# Mutating a minibinder against a Nitrosomonas DUF3293 protein

The target was a DUF3293 domain-containing protein from Nitrosomonas.

Target sequence: MLRIGSQSKSVATLLQATGNQNAAYITACNPASQMVTPEENQSATIQLYKQLAGYSKHLYPGESIDPAGEWPAEAGFLALGIDLATARTIGHAFGQNAIIWMNTDAISRLVLLR

Starting minibinder: MRPLSEVARRVKERLGIELIAEAVKAKVDSLEVYDRATKETLKRNIREARDGYELLKWLVIFLGDVRVEGLSEDDQ

In silico complex, binder last:
């Protein structure tokens, strides 16, 4: 589980095991914080995967979970070994206001794109 | 001018938005990983959310969880 402000020991272990020093979690769902169809979100998620694969050999599917159940789950990817500038550019290209960023401490930090 | 029923609906919506914004800003203030300048920038973005959907997405980001496949749940 990734939670803003908290460390993920699993991600810390993965970073060490793969020799990577950073990770980003990025979604393509519901750009500009507007709900779109599930089909549009699935198409955008496929496009995001293809783009991330050009920059990272270690991609893990994930989803965001609204604890209140009001916002639909959003699919995304954890990408190891991607630099911050590239992660910001990709997240911005998919209309997102922020991404989750981690350095070697694997603490989830929000990075604004706007 | 908008009809009275529309005005009442917008007041209810605005109050809900303010409660959500306060909860998210309180979460931001509790986070020890950010310095004061970063916290103020985050809170400004939350305060300037364009509508309730943007605010709900902020809520999910700051108060929700991301489950990643293949990671242990013991790291929560």
């Amino acid at each position: 589980m990734l939670r803003i402000g908290s460390q993920s020991k699993s991600v810390a272990t993965l970073l060490q095991a793969t020799g990577n020093q950073n990770a980003a979690y990025i979604t393509a769902c519901n750009p500009a914080s507007q709900m779109v169809t599930p089909e549009e979100n699935q198409s955008a998620t496929i496009q995001l995967y293809k783009q991330l694969a050009g920059y990272s050999k270690h991609l893990y599917p994930g989803e965001s979970i609204d604890p209140a159940g009001e916002w639909p789950a959003e699919a995304g990817f954890l990408a190891l070994g991607i630099d911050l500038a590239t992660a910001r550019t990709i997240g911005h290209a998919f209309g997102q206001n922020a991404i989750i960023w981690m350095n070697t401490d694997a603490i989830s930090r929000l990075v604004l794109l706007r | 001018m908008r009809p009275l029923s529309e005005v009442a609906r917008r007041v209810k919506e605005r109050l809900g938005i303010e409660l959500i914004a306060e909860a998210v800003k309180a979460k931001v203030d509790s986070l020890e990983v950010y310095d004061r300048a970063t916290k103020e920038t985050l809170k400004r973005n939350i305060r300037e959310a364009r509508d309730g959907y943007e605010l709900l997405k902020w809520l999910v980001i700051f108060l929700g969880d991301v489950r990643v496949e293949g990671l242990s749940e013991d790291d929560q």

All structures here were modeled rather than measured, so every effect on binding is a prediction.

## Step 1: Asp65Tyr/Glu73Ala

Asp65Tyr/Glu73Ala was predicted to boost binding and became the baseline. On the binder's strand, Asp65 had touched target Met1 and formed a salt bridge with target Arg3. Tyrosine gave up that charge pairing but lay against the target's Met1, Arg3, Ile65 and Pro67, keeping the backbone hydrogen bond to Ile65. Loop residue 73 went from no steady contact to grazing target Met1. The broader tyrosine surface may have helped, though the mutations were not separated.

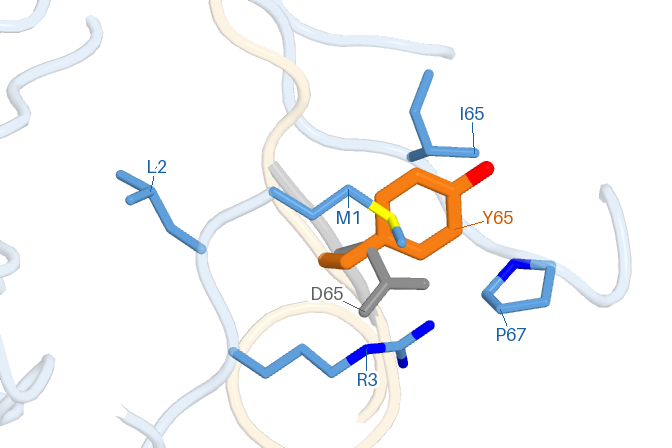
Asp65Tyr, with the old side chain in gray, the new one in orange, and target residues including Met1, Arg3, Ile65 and Pro67 in blue. These views use one predicted model apiece and draw its polar contacts as dashes; the text counts only contacts that most of the models share.

## Step 2: Glu54Ala

Glu54Ala was computed to be unfavorable and was dropped. Glu54, in the binder's fourth helix, had rested against target Ser33 and formed a salt bridge with target Arg114. Alanine, short and uncharged, lost the bridge and scarcely reached Ser33, which probably explains the cost.

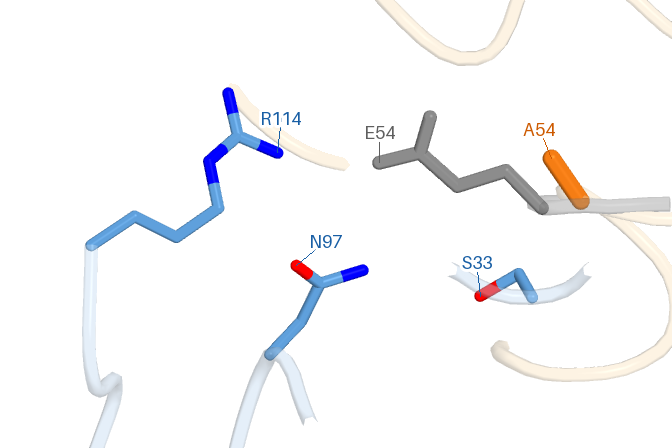
Glu54Ala beside target Ser33, Asn97 and Arg114.

## Step 3: Tyr65Glu

The predicted effect of Tyr65Glu was negative, so tyrosine stayed. Glutamate restored the salt bridge to target Arg3 and kept the backbone hydrogen bond, but lost the packing against target Ile65 and Pro67. Binder Arg67 also lost its salt bridge with target Glu63. The new charge pair apparently did not repay those losses.

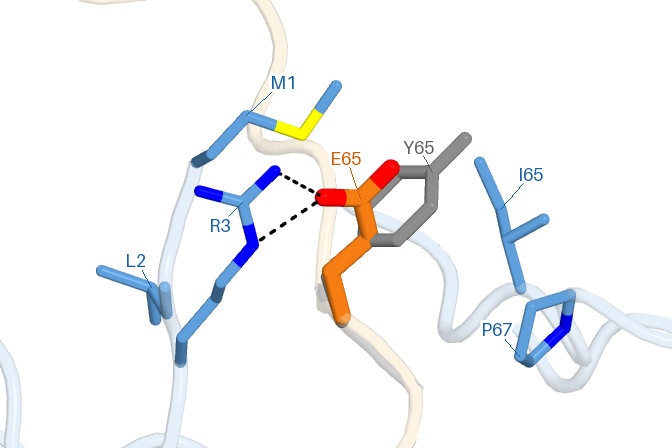
Tyr65Glu near target Met1, Arg3, Ile65 and Pro67.

## Step 4: Asp75Ala

Asp75Ala left predicted binding about the same and was not kept. Near the binder's C terminus, Asp75 had hydrogen-bonded to target Ser8 and Ser10, whereas alanine made no lasting contact. Polar groups must give up bonds to water to bond with each other, so the net value of these contacts may have been small.

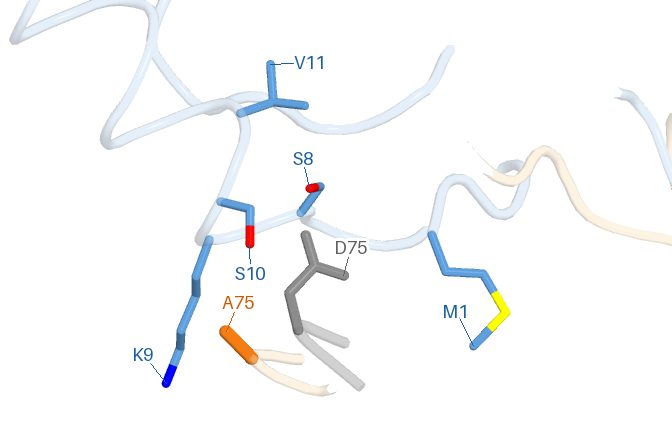
Asp75Ala with target Ser8, Lys9 and Ser10.

## Step 5: Tyr34Ile

Tyr34Ile was computed to be favorable and joined the baseline. This binder loop position lost a hydrogen bond to the backbone of target Leu110, and isoleucine found no steady partner, so its own contacts do not explain the gain. The benefit may have been indirect: amid some shuffling of contacts, binder Thr41 and Leu42 settled against target Leu112 and Leu110, respectively.

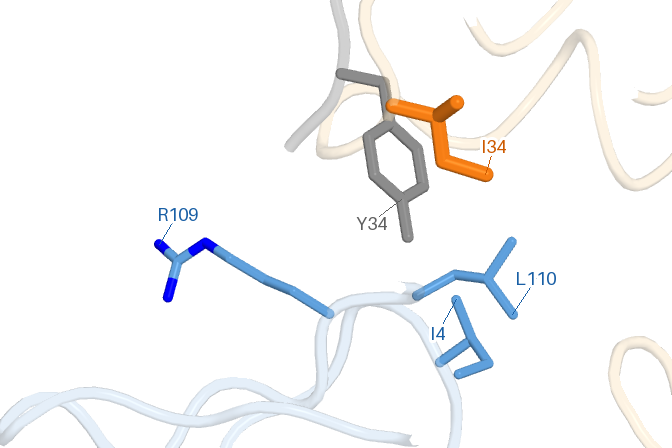
Tyr34Ile near target Ile4, Arg109 and Leu110.

## Step 6: Ile61Gly/Gln76Leu

Ile61Gly/Gln76Leu was predicted to diminish binding sharply and was discarded. The variant could not be placed reliably on the target. Binder Ile61 had lightly touched target Ile4, Ala98 and Leu110, while the terminal Gln76 had only brushed target Met1. Glycine removes a hydrophobic side chain and tends to destabilize helices, making the change in the fourth helix the likelier cause, although it was not tested alone.

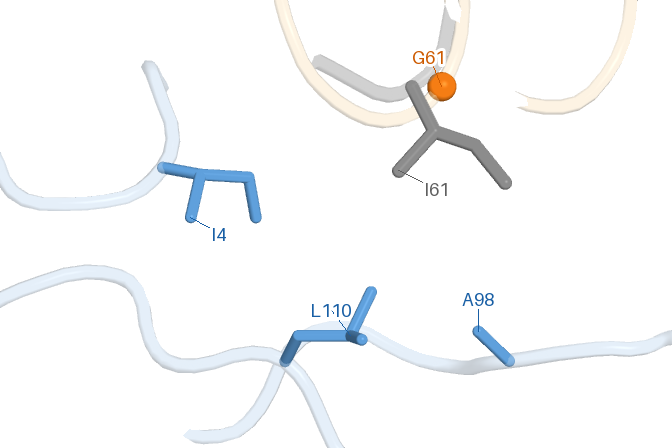
Ile61Gly laid onto the earlier design's pose, with target Ile4, Ala98 and Leu110.

## Step 7: Val33Gln

Val33Gln had a positive predicted effect and was carried forward. In the binder's loop, valine had sat against target Gly5. The longer, polar glutamine reached target Ile107 and hydrogen-bonded to Arg109. Its binder neighbor Ile34 now engaged target Ile4, Arg109 and Leu110, so the gain may have involved the seating of the loop as well as the new bond.

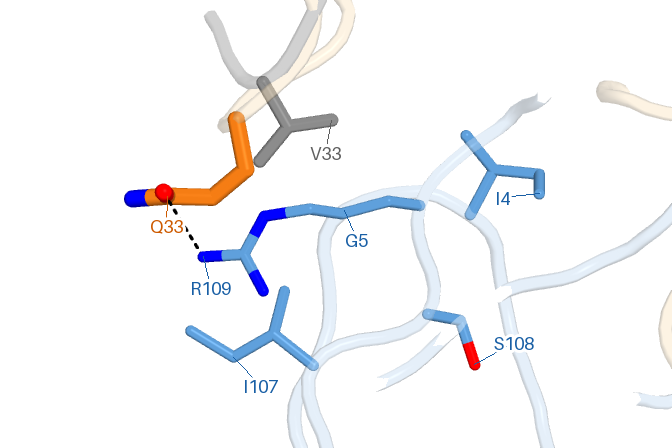
Val33Gln with target Gly5, Ile107 and Arg109.

## Step 8: Ile34Tyr

The reversion Ile34Tyr was computed to be strongly unfavorable, and isoleucine remained. Tyrosine recovered its hydrogen bond to the backbone of target Leu110 but lacked isoleucine's contact with target Ile4. Binder Gln33 also lost its bond to target Arg109. In this setting, the large ring may have interfered with its neighbor's fit.

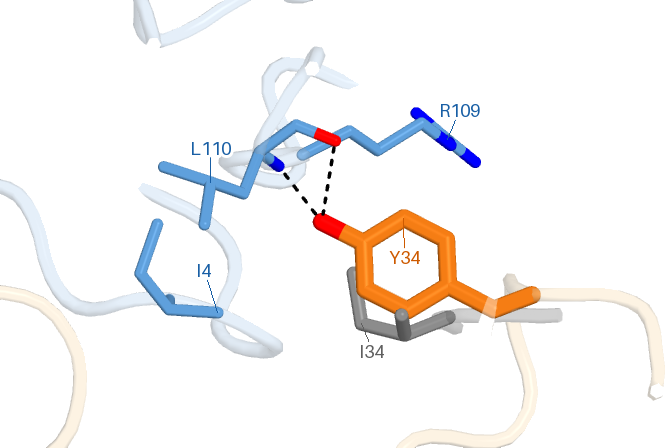
Ile34Tyr beside target Ile4, Arg109 and Leu110.

## Step 9: Leu71Phe

The predicted effect of Leu71Phe was neutral, leaving the baseline unchanged. In the binder's C-terminal loop, leucine had contacted only target Ser10. Phenylalanine also reached the target's hydrophobic Val11, Leu14 and Leu78, but binder Val68 lost its own contact with Leu78. That exchange may have offset the added packing.

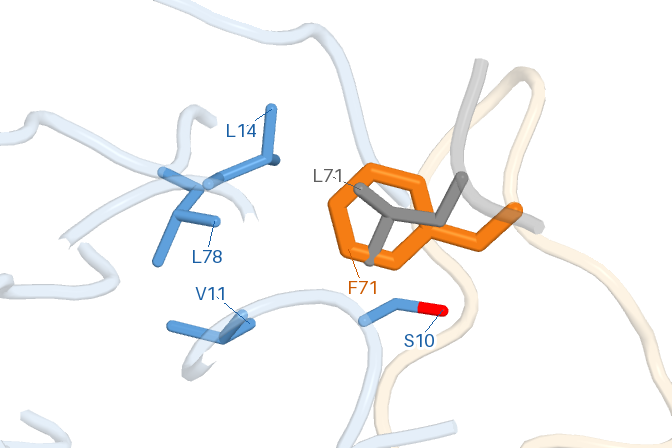
Leu71Phe among target Ser10, Val11, Leu14 and Leu78.

## Step 10: Gln33Val/Glu69Pro/Leu71Phe

Together, Gln33Val/Glu69Pro/Leu71Phe were predicted to diminish binding greatly and were rejected. Glu69, just past the binder's strand, had shared a backbone hydrogen bond with target Pro61. That bond disappeared with proline, which has no amide hydrogen and restricts the backbone. Binder Val33 lacked the bond to target Arg109, while Phe71 touched target Ser10 and Leu14. Since Leu71Phe alone had been neutral, the other mutations were the more plausible causes.

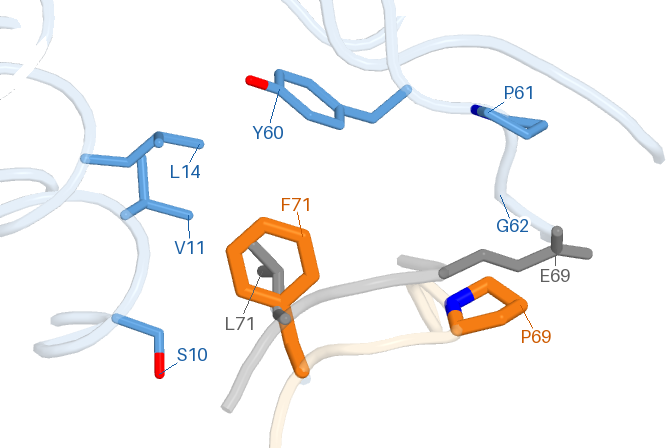
Leu71Phe and Glu69Pro near target Ser10, Leu14, Pro61 and Gly62.

## Step 11: Arg36Glu

Arg36Glu had a strongly negative predicted effect and was set aside. Neither side chain at this position in the binder's third helix made steady contact with the target, so the contacts offer no explanation.

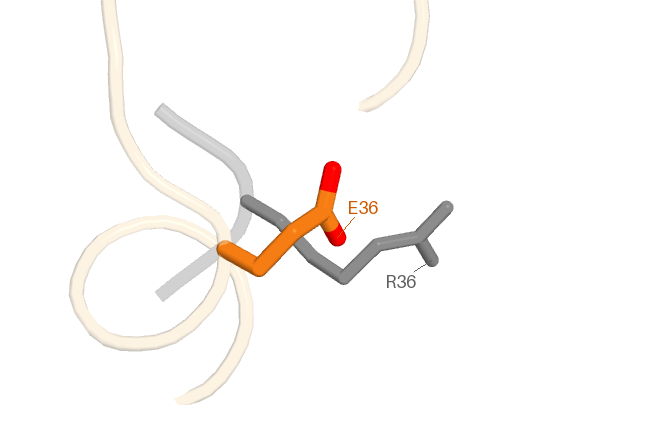
Arg36Glu, with no target residue close enough to be drawn.

## Step 12: Gly64Ile

Gly64Ile was computed to be highly unfavorable, and glycine was retained. Just before the binder's strand, Gly64 had skimmed target Arg3, Ile65 and Pro67. With isoleucine, no dependable bound arrangement emerged. Glycine fits tight spaces and adopts backbone angles that branched residues resist, and either property could have mattered here.

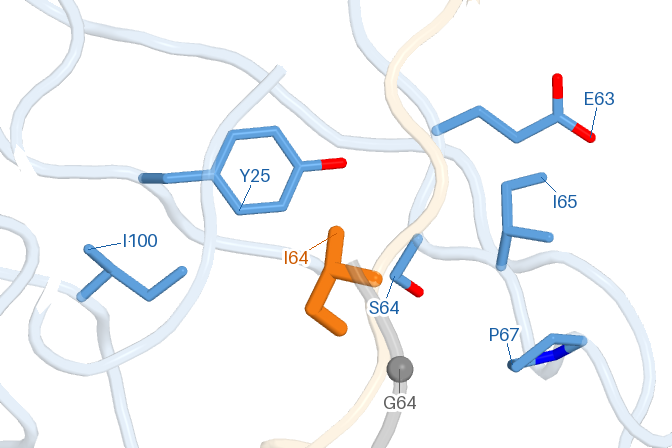
Gly64Ile laid onto the earlier design's pose, with target Tyr25, Ser64, Ile65 and Pro67.

## Step 13: Ile34Arg/Tyr65Ile/Val68Asp

Predicted binding was greatly diminished by Ile34Arg/Tyr65Ile/Val68Asp, so the baseline stood. The modeled complex was too uncertain to assign new contacts. Previously, binder Ile34 had met target Ile4, Arg109 and Leu110, Tyr65 had covered target Met1, Arg3 and Ile65, and Val68 had nestled against target Leu2 and Leu78. Placing charges at the largely hydrophobic sites of residues 34 and 68 was plausibly costly, but no single mutation could be blamed.

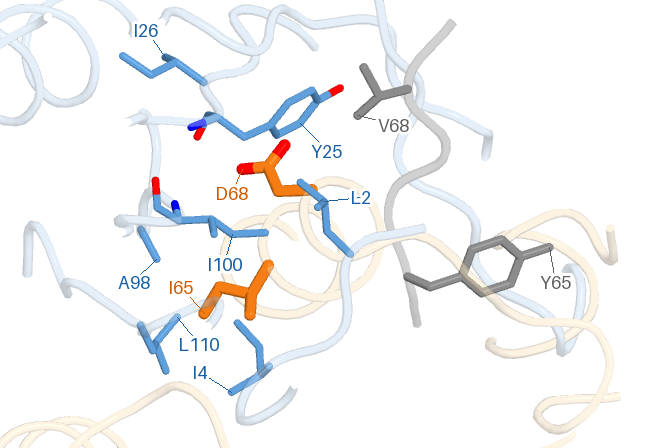
Tyr65Ile and Val68Asp laid onto the earlier design's pose, with target Leu2, Ile4, Tyr25 and Leu110.

## Step 14: Tyr65Val

Tyr65Val was predicted to diminish binding and was not adopted. Valine suits strands, and it preserved the backbone hydrogen bond and the contacts with target Met1 and Arg3. It no longer lay against target Ile65, however, suggesting that tyrosine's reach was useful in this baseline.

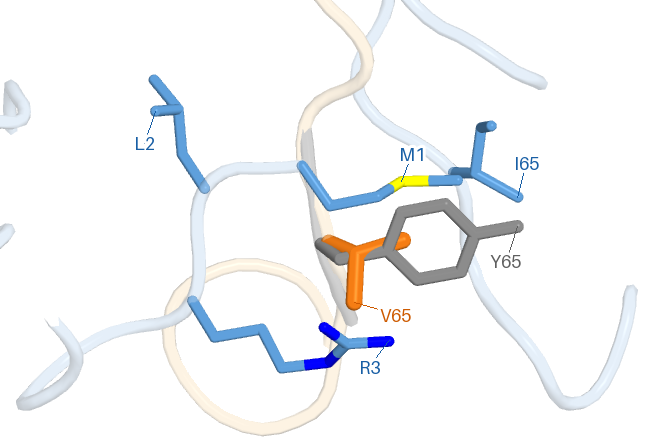
Tyr65Val beside target Met1, Arg3 and Ile65.

## Step 15: Glu54Thr/Glu69Tyr/Leu71Ala

The predicted effect of Glu54Thr/Glu69Tyr/Leu71Ala was large and negative, and none was kept. Binder Tyr69 held the backbone bond to target Pro61 and added a hydrogen bond to target Glu63. However, Thr54 lost the salt bridge to target Arg114, and Ala71 left target Ser10 and only grazed Leu14 and Tyr60. The lost bridge echoed step 2, though its share of the cost was unknown.

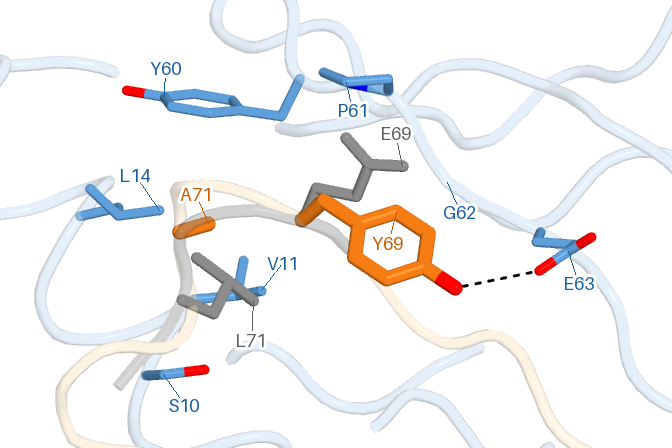
Glu69Tyr and Leu71Ala with target Ser10, Leu14, Tyr60, Pro61 and Glu63.

## Step 16: Ile20Thr/Arg36Glu/Leu71Phe

Ile20Thr/Arg36Glu/Leu71Phe was predicted to boost binding, and all three entered the baseline. Binder Phe71 again spanned target Ser10, Val11, Leu14 and Leu78. Loop residue 20 and helix residue 36 had no steady target contact before or after. Elsewhere, the binder's Met1 met target Met35 and Glu70, and its Arg2 formed a salt bridge with Glu70, while its Gln33 let go of target Ile107 and Arg109.

Alone, Arg36Glu had been computed to be very unfavorable and Leu71Phe neutral. The combination may have shifted how the binder sat, but the contacts do not reveal why, and Ile20Thr was never tried by itself.

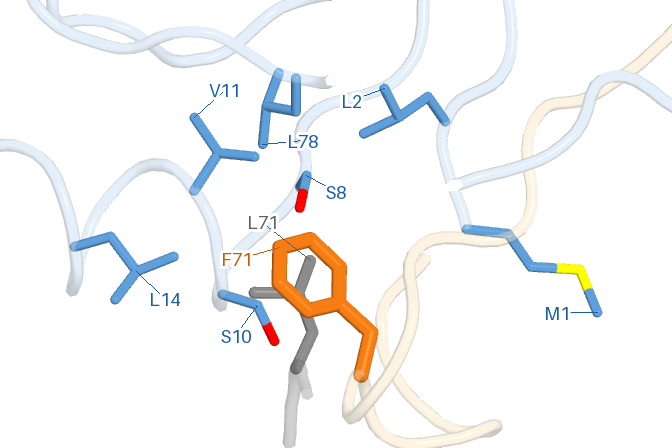
Leu71Phe beside target Ser10, Val11, Leu14 and Leu78.

## Step 17: Gln33Asn

Gln33Asn made little difference to predicted binding, and glutamine stayed. By now binder Gln33 rested against target Ile4 and Gly5. The shorter asparagine hydrogen-bonded to the Gly5 backbone and touched Ile107 in place of Ile4, apparently an even trade.

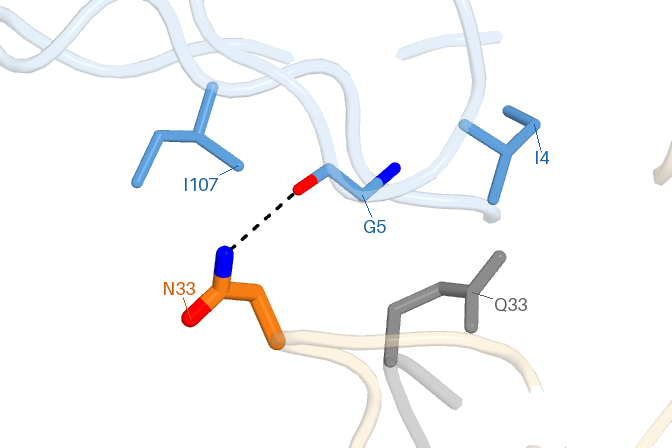
Gln33Asn near target Ile4, Gly5 and Ile107.

## Step 18: Gln33Val/Ile34Tyr/Tyr65Ala

Gln33Val/Ile34Tyr/Tyr65Ala was computed to be roughly neutral and was not carried forward. Binder Val33 kept the contacts with target Ile4 and Gly5, and Tyr34 touched Leu110 as well as Ile4. Binder Ala65 retained only the backbone bond to target Ile65. Nearby, binder Leu63 reached target Pro67, and Gly64 gained a backbone hydrogen bond with target Ile4.

Those gains may have compensated for the missing ring at 65. Also, unlike in step 8, position 33 had no bond to target Arg109 left to lose. The earlier preferences seemed to depend on the surrounding sequence.

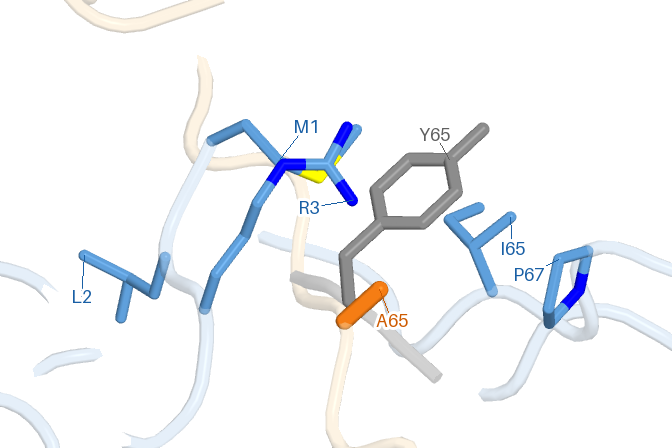
Tyr65Ala with target Met1, Arg3, Ile65 and Pro67.

## The final design

The best design came from step 16 and was predicted to bind far better than the start. It carried Ile20Thr/Val33Gln/Tyr34Ile/Arg36Glu/Asp65Tyr/Leu71Phe/Glu73Ala.

Final sequence: MRPLSEVARRVKERLGIELTAEAVKAKVDSLEQIDEATKETLKRNIREARDGYELLKWLVIFLGYVRVEGFSADDQ

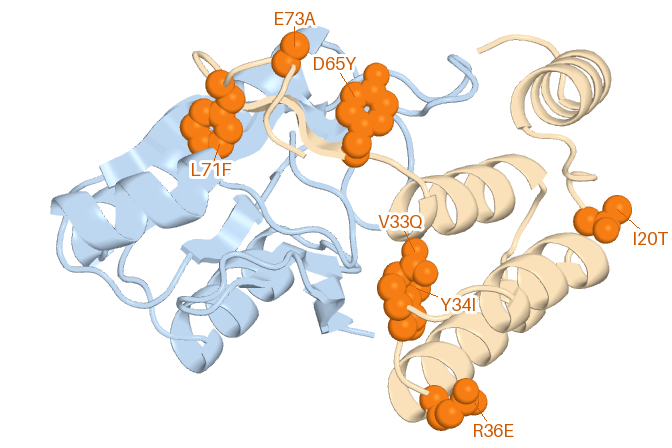
The whole final complex, with the target in pale blue, the binder in pale orange and side chains that differ from the start as orange spheres.

## What this target wants from a binder

The predictions favored a binder whose residues 65, 66, 67 and 69 made backbone hydrogen bonds with target Ile65, Leu2, Glu63 and Pro61. Hydrophobic side chains accompanied that pairing, with binder Val66 and Val68 against target Leu2, and binder Leu42 and Ile61 against target Leu110. Glutamate was favored at binder position 54, opposite target Arg114.

Other binder preferences were conditional. Tyrosine at 65, isoleucine at 34 and an amide side chain at 33 were favored, yet could be replaced together at little predicted cost in the final background. Position 71 accepted leucine or phenylalanine, and Glu36 was favored only in combination.

The predictions argued against removing the acid at 54 or putting a bulky residue in place of Gly64. With less certainty, because they came in groups, they also disfavored glycine at 61, proline at 69 and charges at 34 or 68.